The binder covers a patch on a class IV aminotransferase from Pelagibacterium where short helices and strands meet a long loop near the C-terminus. Nonpolar side chains line much of this surface, with charged and polar ones scattered around them.

Target sequence: MTTDSAISLIETLLWEQDAGYSLMDRHLKRLEHSALFFGIPLNLYEIGNLLTGTAAGFETERMRVRLLLDQEGVPSITATPLTPPDPRQPFRFVIARERVDTDDIYLRHKTTHRAFLDEPRLCATASWGVDEVVFLNQLGQLTEGSYTSLFLERDGKLLTPSIECGLLPGTLRAELLATGRACEALLYPADLSTADRIWLGNSVRGLLLAQLEIPPDSLSEHIGA

Starting binder, 88 residues: MSKKKKKSFNKKSEEYFLDQAEIWYEIILGLYEVLEKLIENGADPEKIEKLRKKFEKKVEKLLKFIENYEKNKEKNDDDDDLFEEEEE

Predicted starting complex, target first:
């Protein structure tokens, strides 16, 4: 029983009654890539059957579906109804105090080893009521939110931080890149000012119009929180 | 021992503050450069005024961010004066 590095792989999908799972092929491909990287057994046919079978029991029109794959390759699924977002509220964010390291493999794979992303967001939410944080890497480049990808709209086109900046290959991000709606770029804090609009998103929430906030203090009394 | 921990805390707290202040300064400078270009290019006056108000609001928030840091630093320095003077 090794307790030091036990991880599970995570895929979180949107399911809708009329459309089924959004971006399922991209979710399964990302799961497969991570499973191969960590040496985790994977049966994509079994995973697909499990997802389809679970959906047969859904009683609402939209579900948030979370797939976990443990280190032994054992899948588990939880699902909760997804309420419609309030379109009148912008998705508010701050820049995280904590930086991410471009070389950190846990940026590139969606796993349960993610406290370094989640804790800054939870602290910011508790302190200032914001919805998200956006990280910089050690080179001062913008990367991503704690559970969203970042997109800057300029002249009708979306720019998103390049994968080399240290970020998750998000499924919505991959779709927008593949269809030509978005392009990768090296982005810096000043680019948040020059953007026509700022978007944060993932495959479950889609693109959410985002608003950058300057927090009232640095939380100096909560160093390391 | 208490002095060493407080000195390390103040140094780390100052590092976070300076790093965040620099980030906000970069953002505000970017807004200024956009505003300057719009004025030079004769853009729509309503667009210029909207961006000017956005710029001024962010400057106000940065000044508040700095002010709050200095207030918190003064509180911590007042508490530390009693302990640091014990050794001298």
């Amino acid at each position: 029983m090794t307790t030091d590095s036990a991880i599970s792989l995570i895929e979180t999908l949107l399911w809708e009654q009329d459309a089924g799972y959004s971006l399922m092929d991209r979710h399964l491909k990302r799961l497969e890539h991570s499973a191969l990287f960590f040496g985790i057994p994977l049966n994509l046919y079994e995973i697909g059957n499990l997802l389809t079978g679970t959906a047969a029991g859904f009683e609402t029109e939209r579900m948030r579906v979370r797939l976990l794959l443990d280190q032994e390759g054992v899948p588990s699924i939880t699902a909760t109804p997804l309420t419609p977002p309030d379109p009148r509220q912008p998705f508010r964010f701050v820049i995280a105090r904590e930086r991410v390291d471009t070389d950190d493999i846990y940026l590139r794979h969606k796993t349960t080893h993610r406290a370094f992303l989640d804790e800054p967001r939870l602290c910011a939410t508790a302190s200032w009521g914001v919805d998200e944080v956006v990280f910089l890497n050690q080179l001062g480049q913008l990367t991503e939110g704690s559970y969203t990808s970042l997109f800057l709209e300029r002249d009708g086109k979306l720019l998103t931080p390049s994968i080399e900046c240290g970020l998750l290959p998000g499924t919505l991000r991959a779709e927008l890149l593949a269809t030509g709606r978005a392009c990768e770029a090296l982005l810096y804090p000043a680019d948040l000012s020059t953007a026509d609009r700022i978007w944060l998103g993932n495959s479950v929430r889609g693109l959410l119009l985002a608003q950058l906030e300057i927090p009232p203090d640095s939380l100096s009394e909560h160093i390391g929180a | 021992m208490s002095k060493k921990k407080k000195k390390s805390f103040n140094k780390k707290s100052e590092e976070y503050f300076l790093d965040q202040a620099e980030i906000w300064y970069e953002i505000i400078l970017g807004l200024y450069e956009v505003l300057e270009k719009l004025i030079e290019n004769g853009a729509d006056p309503e667009k210029i005024e909207k961006l000017r108000k956005k710029f001024e609001k962010k400057v106000e928030k940065l000044l508040k961010f700095i002010e709050n840091y200095e207030k918190n630093k003064e509180k911590n320095d007042d508490d530390d004066d009693l302990f640091e003077e014990e050794e001298e």

Every structure and outcome here comes from computation, and none has been tested in the lab.

The binder's first helix sets I23, W24 and I27 against a stretch of the target that includes I95, P189 and L212, while its second helix runs beside the target's loop from E213 to S218. Each variant changes one binder residue in the working design, the best so far, and is compared with it.

What does K58F do in the second helix?

Prediction: It is expected to enhance affinity. The lysine rests against target I214, while the phenylalanine only grazes L212 and I214. An uncharged ring may suit these greasy neighbors better, though such light contact is an incomplete explanation, and binder F9 and K12 both lose touch with target I223. K58F joins the working design.

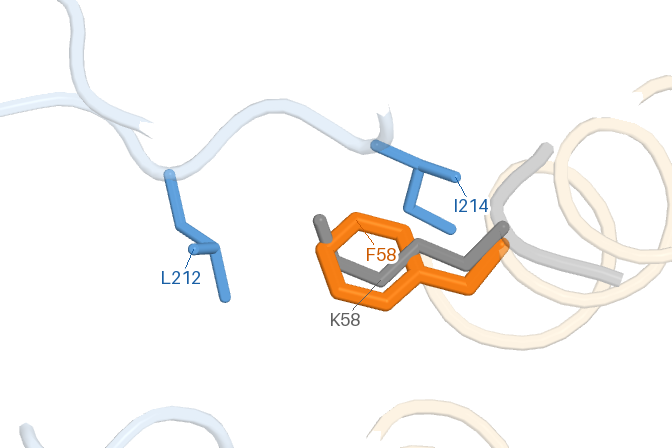
K58F near target L212 and I214, with the old side chain in gray, the new one in orange and target residues in blue. The close-ups each come from a single predicted structure, whose polar contacts are dashed; the description keeps to bonds found in a majority of the models.

How does F17Q fare in the first helix?

Prediction: This change is expected to reduce affinity sharply. The phenylalanine just brushes target S218, and the glutamine finds no lasting partner. The binder shifts, losing contacts that include binder F65 against target P215. So faint an original contact hardly explains the penalty; perhaps the ring supports the binder's own fold.

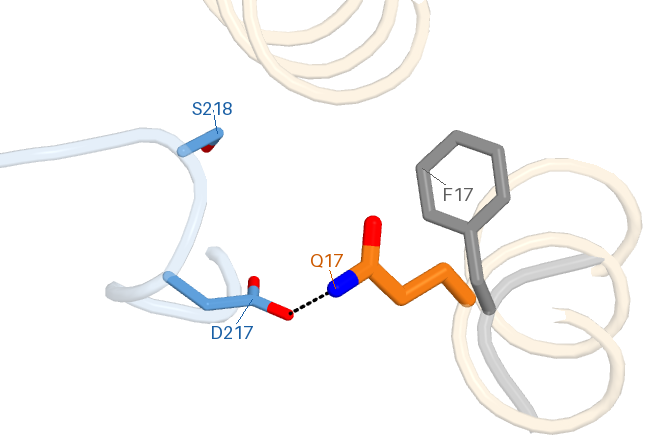
F17Q beside target D217 and S218.

What happens with F65H?

Prediction: The variant is expected to reduce affinity greatly. Phenylalanine lies against target P215, D217 and S218, whereas histidine meets L219 with the binder repositioned. Binder N68 also loses its hydrogen bond to the backbone of target P216. A smaller, more polar ring seems a poor substitute on this loop.

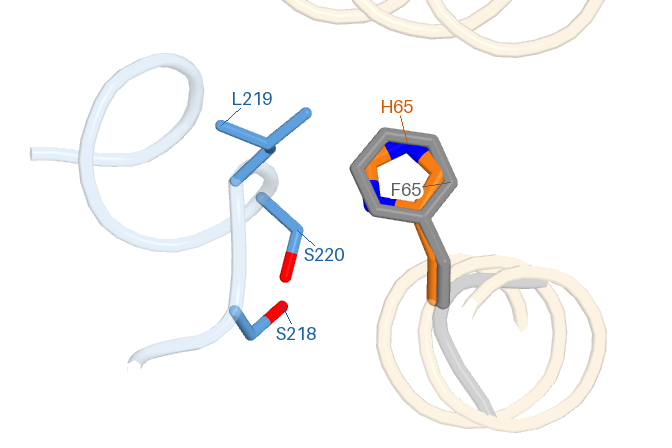
F65H with target S218, L219 and S220, the old binder overlaid on the new pose.

Does reversing a charge with K61E matter?

Prediction: Affinity is expected to stay about the same. The lysine's salt bridge to target E213 disappears, but glutamate still leans on I214. The ion pair probably contributes little, as is common where water can reach both charges. The working design keeps its lysine.

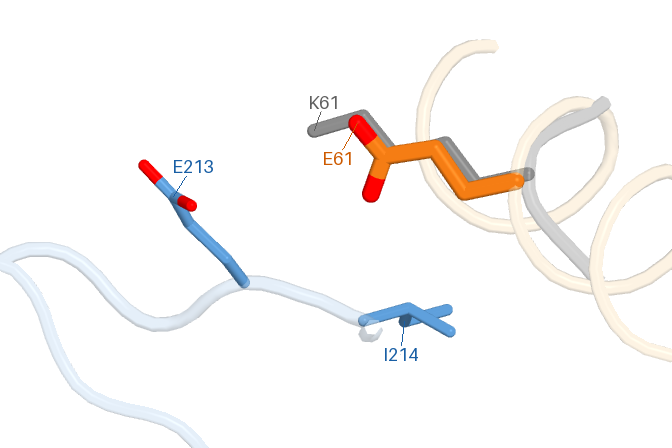
K61E next to target E213 and I214.

What about adding a hydroxyl with F9Y?

Prediction: No real change in affinity is expected. Phenylalanine sits against target S220 and E221, while tyrosine skims L219, S220, I223 and G224. The salt bridge from binder K61 to target E213 goes too, again at no apparent cost.

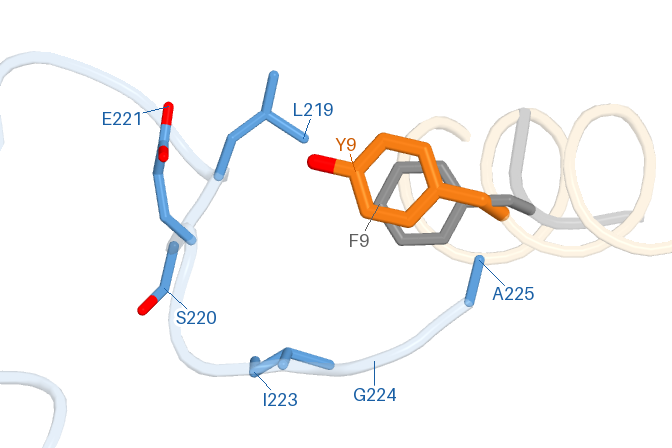
F9Y along the target's tail, from L219 to A225.

And F9I, at the same position?

Prediction: Affinity is again expected to hold steady. Isoleucine gives up the contacts with target S220 and E221 and only brushes I223, which binder K12 now touches again. With both replacements tolerated, the target's tail appears undemanding about this side chain. F9 stays.

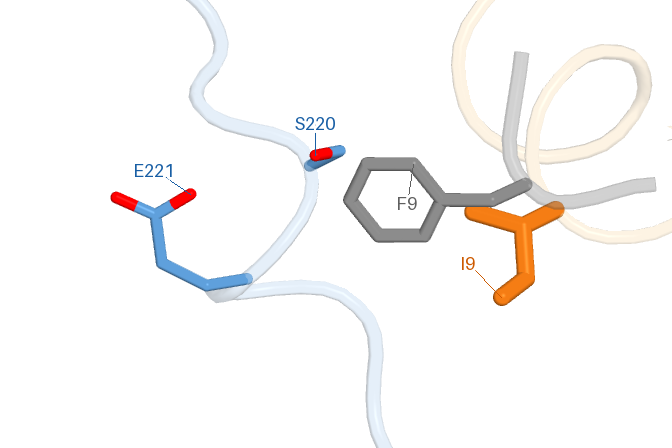
F9I near target S220 and E221.

What follows from removing a charge with D19Q?

Prediction: The change is expected to reduce affinity. Aspartate forms a salt bridge with target R99, and glutamine trades it for a hydrogen bond to the backbone of R97. With two target arginines nearby, a negative charge is likely worth more here than a neutral hydrogen bond.

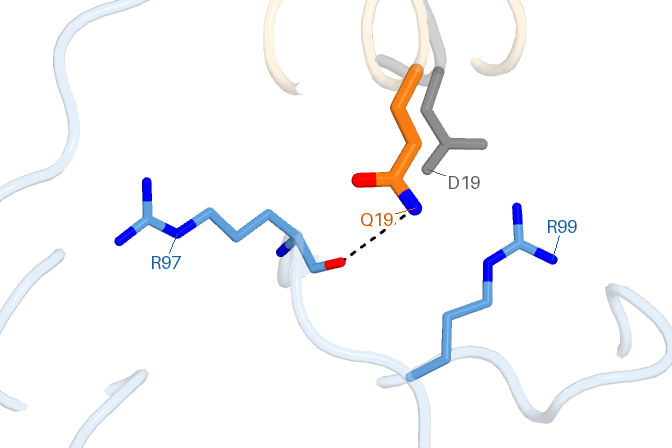
D19Q beside target R97 and R99.

How does the target receive E26R?

Prediction: Expected affinity is essentially unchanged. The glutamate rests on target P189, while arginine makes only glancing contact with A190, and binder K12 regains target I223. Neither side chain forms a salt bridge with the target, which may be why the sign of the charge makes so little difference.

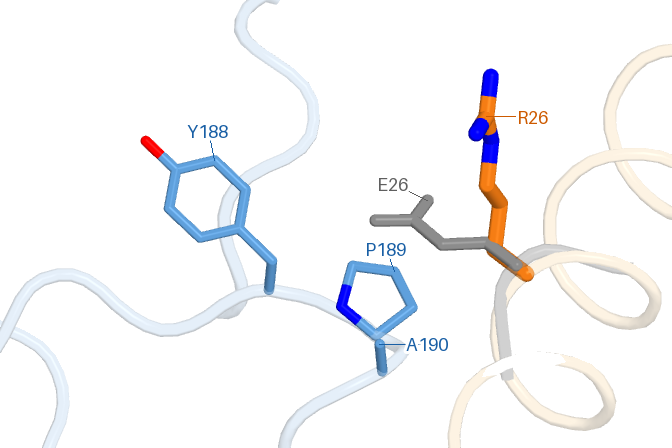
E26R by target Y188, P189 and A190.

What if that side chain is shortened with E26D?

Prediction: This too is expected to leave affinity where it is. Aspartate loses the contact with target P189 and scarcely reaches A190, suggesting that the glutamate's contact is worth little. Neither this change nor the arginine is kept.

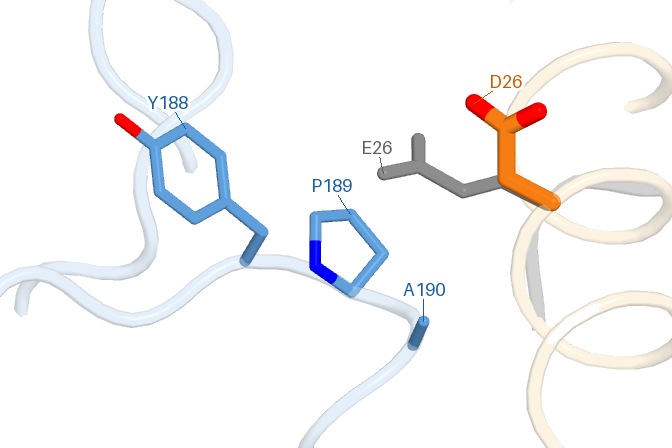
E26D by target Y188, P189 and A190.

What does a larger side chain do in I23F?

Prediction: It is expected to reduce affinity substantially. Isoleucine nestles against target I95, L136 and P189. Phenylalanine keeps I95 and P189 and exchanges L136 for L192 and L212, but its neighbors pay. Binder D19 loses its salt bridge to target R99, binder W24 leaves target E213, and binder I27 loses its backbone hydrogen bond to target S193. The rigid ring is probably too bulky to let the helix sit as before.

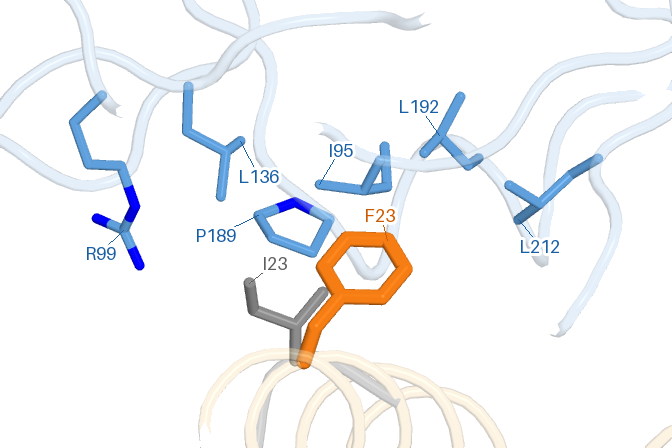
I23F among target I95, R99, L136, P189, L192 and L212.

How does Y16M compare?

Prediction: The two designs are expected to bind about equally well. Methionine lies against target R97 just as tyrosine does, so a flexible nonpolar chain can apparently stand in for the ring. A few contacts reshuffle elsewhere, with no net effect, and Y16 is retained.

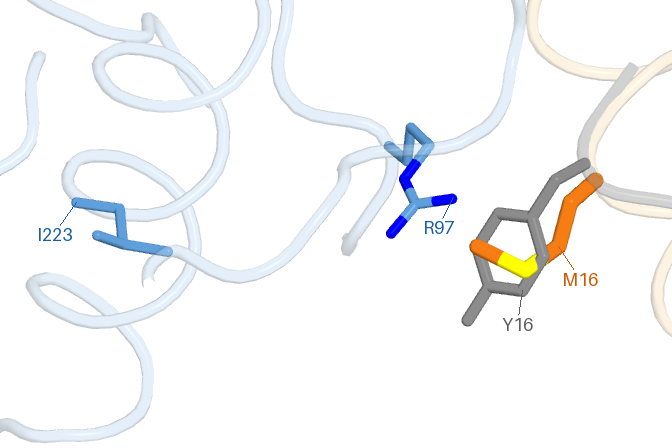
Y16M with target R97 and I223.

What comes of E26I?

Prediction: Isoleucine is expected to enhance affinity. It settles against target A190, where glutamate touched P189. Binder F9 also gains target I223, and binder I27 gains target L212. Since arginine and aspartate made no difference here, the benefit plausibly comes from covering a small nonpolar spot with an uncharged side chain. The working design now carries E26I/K58F.

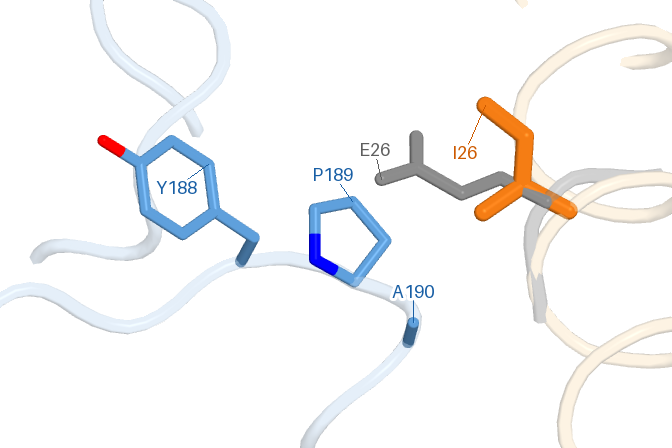
E26I by target Y188, P189 and A190.

What does trimming a side chain with F65A do?

Prediction: This variant is expected to reduce affinity by a wide margin. In place of the ring's packing on target P215, D217 and S218, alanine barely reaches I214, P215 and D217. The binder moves, and new contacts, including a salt bridge from binder E15 to target R97, fail to compensate. Binder D19 loses target R99, and binder Q20 loses target A96 and R97. Together with the histidine result, this suggests that a large nonpolar ring anchors the second helix.

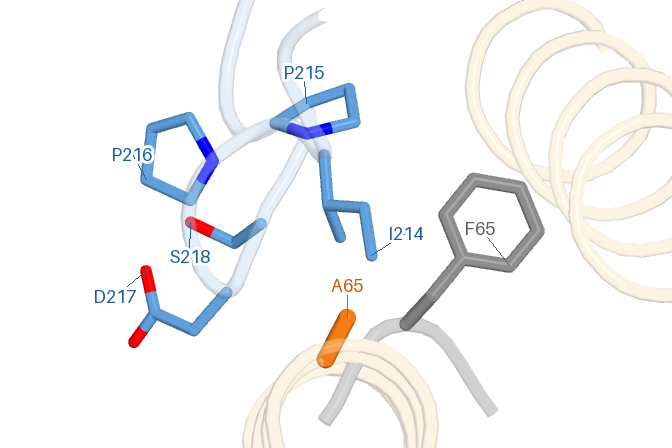
F65A against the target loop from I214 to S218.

Does D79Q make a difference?

Prediction: No appreciable effect on affinity is expected. This position lies far along the second helix, and neither side chain makes sustained contact with the target. The change is not adopted.

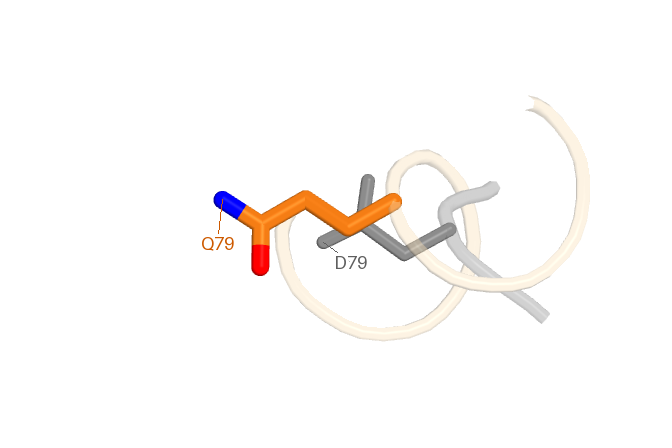
D79Q, with no target residue close enough to be drawn.

How does I27M play out?

Prediction: Methionine is expected to enhance affinity. It preserves isoleucine's contacts with target P189 and L212 and the backbone hydrogen bond to S193, while also packing against I95, L192 and S193. A longer, unbranched chain can likely bend to fill this hollow. Elsewhere, binder S13 gains hydrogen bonds to target S218, binder F9 swaps target I223 for L219, and binder Q20 lets go of target A96 and R97. I27M is carried forward.

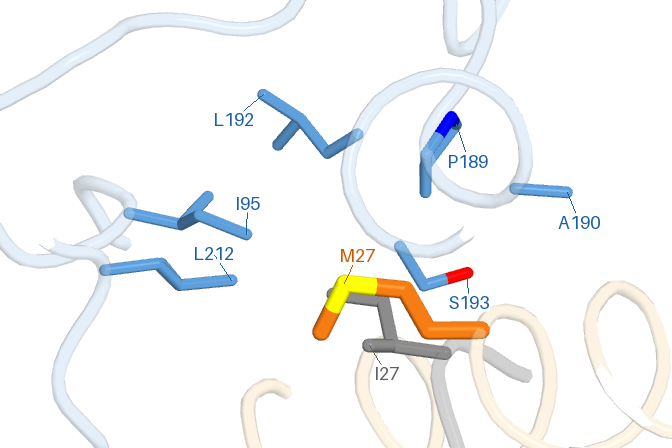
I27M among target I95, P189, A190, L192, S193 and L212.

The best design overall combines E26I/I27M/K58F. It is predicted to bind far more strongly than the starting binder, and its interface is modelled with confidence.

Final binder: MSKKKKKSFNKKSEEYFLDQAEIWYIMILGLYEVLEKLIENGADPEKIEKLRKKFEKFVEKLLKFIENYEKNKEKNDDDDDLFEEEEE

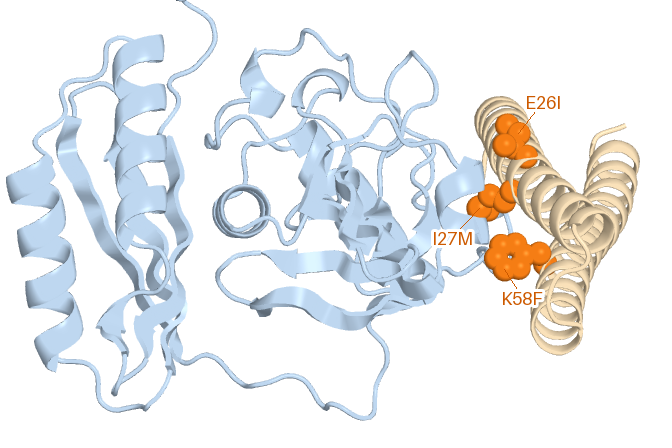
The final complex, with the target in pale blue, the binder in pale orange and the changed side chains as orange spheres.

For this target, the predictions favor a nonpolar center with carefully sized side chains. On the binder, that means a compact isoleucine at 23 against target I95, L136 and P189, and a flexible methionine at 27 reaching target L192 and L212. They also favor isoleucine at binder position 26 and phenylalanine at 58 over the charged originals. Binder W24 covers target L212 to I214, though no variant tests it.

Around that center, the predictions favor keeping binder F65 on the target loop at P215, a negative charge at binder 19 facing target R99, and binder F17 despite its scant contact. Binder positions 9, 16, 61 and 79 tolerate the replacements tried. The changes to avoid are a bulky ring at 23, a smaller or more polar residue at 65, and glutamine at 17 or 19.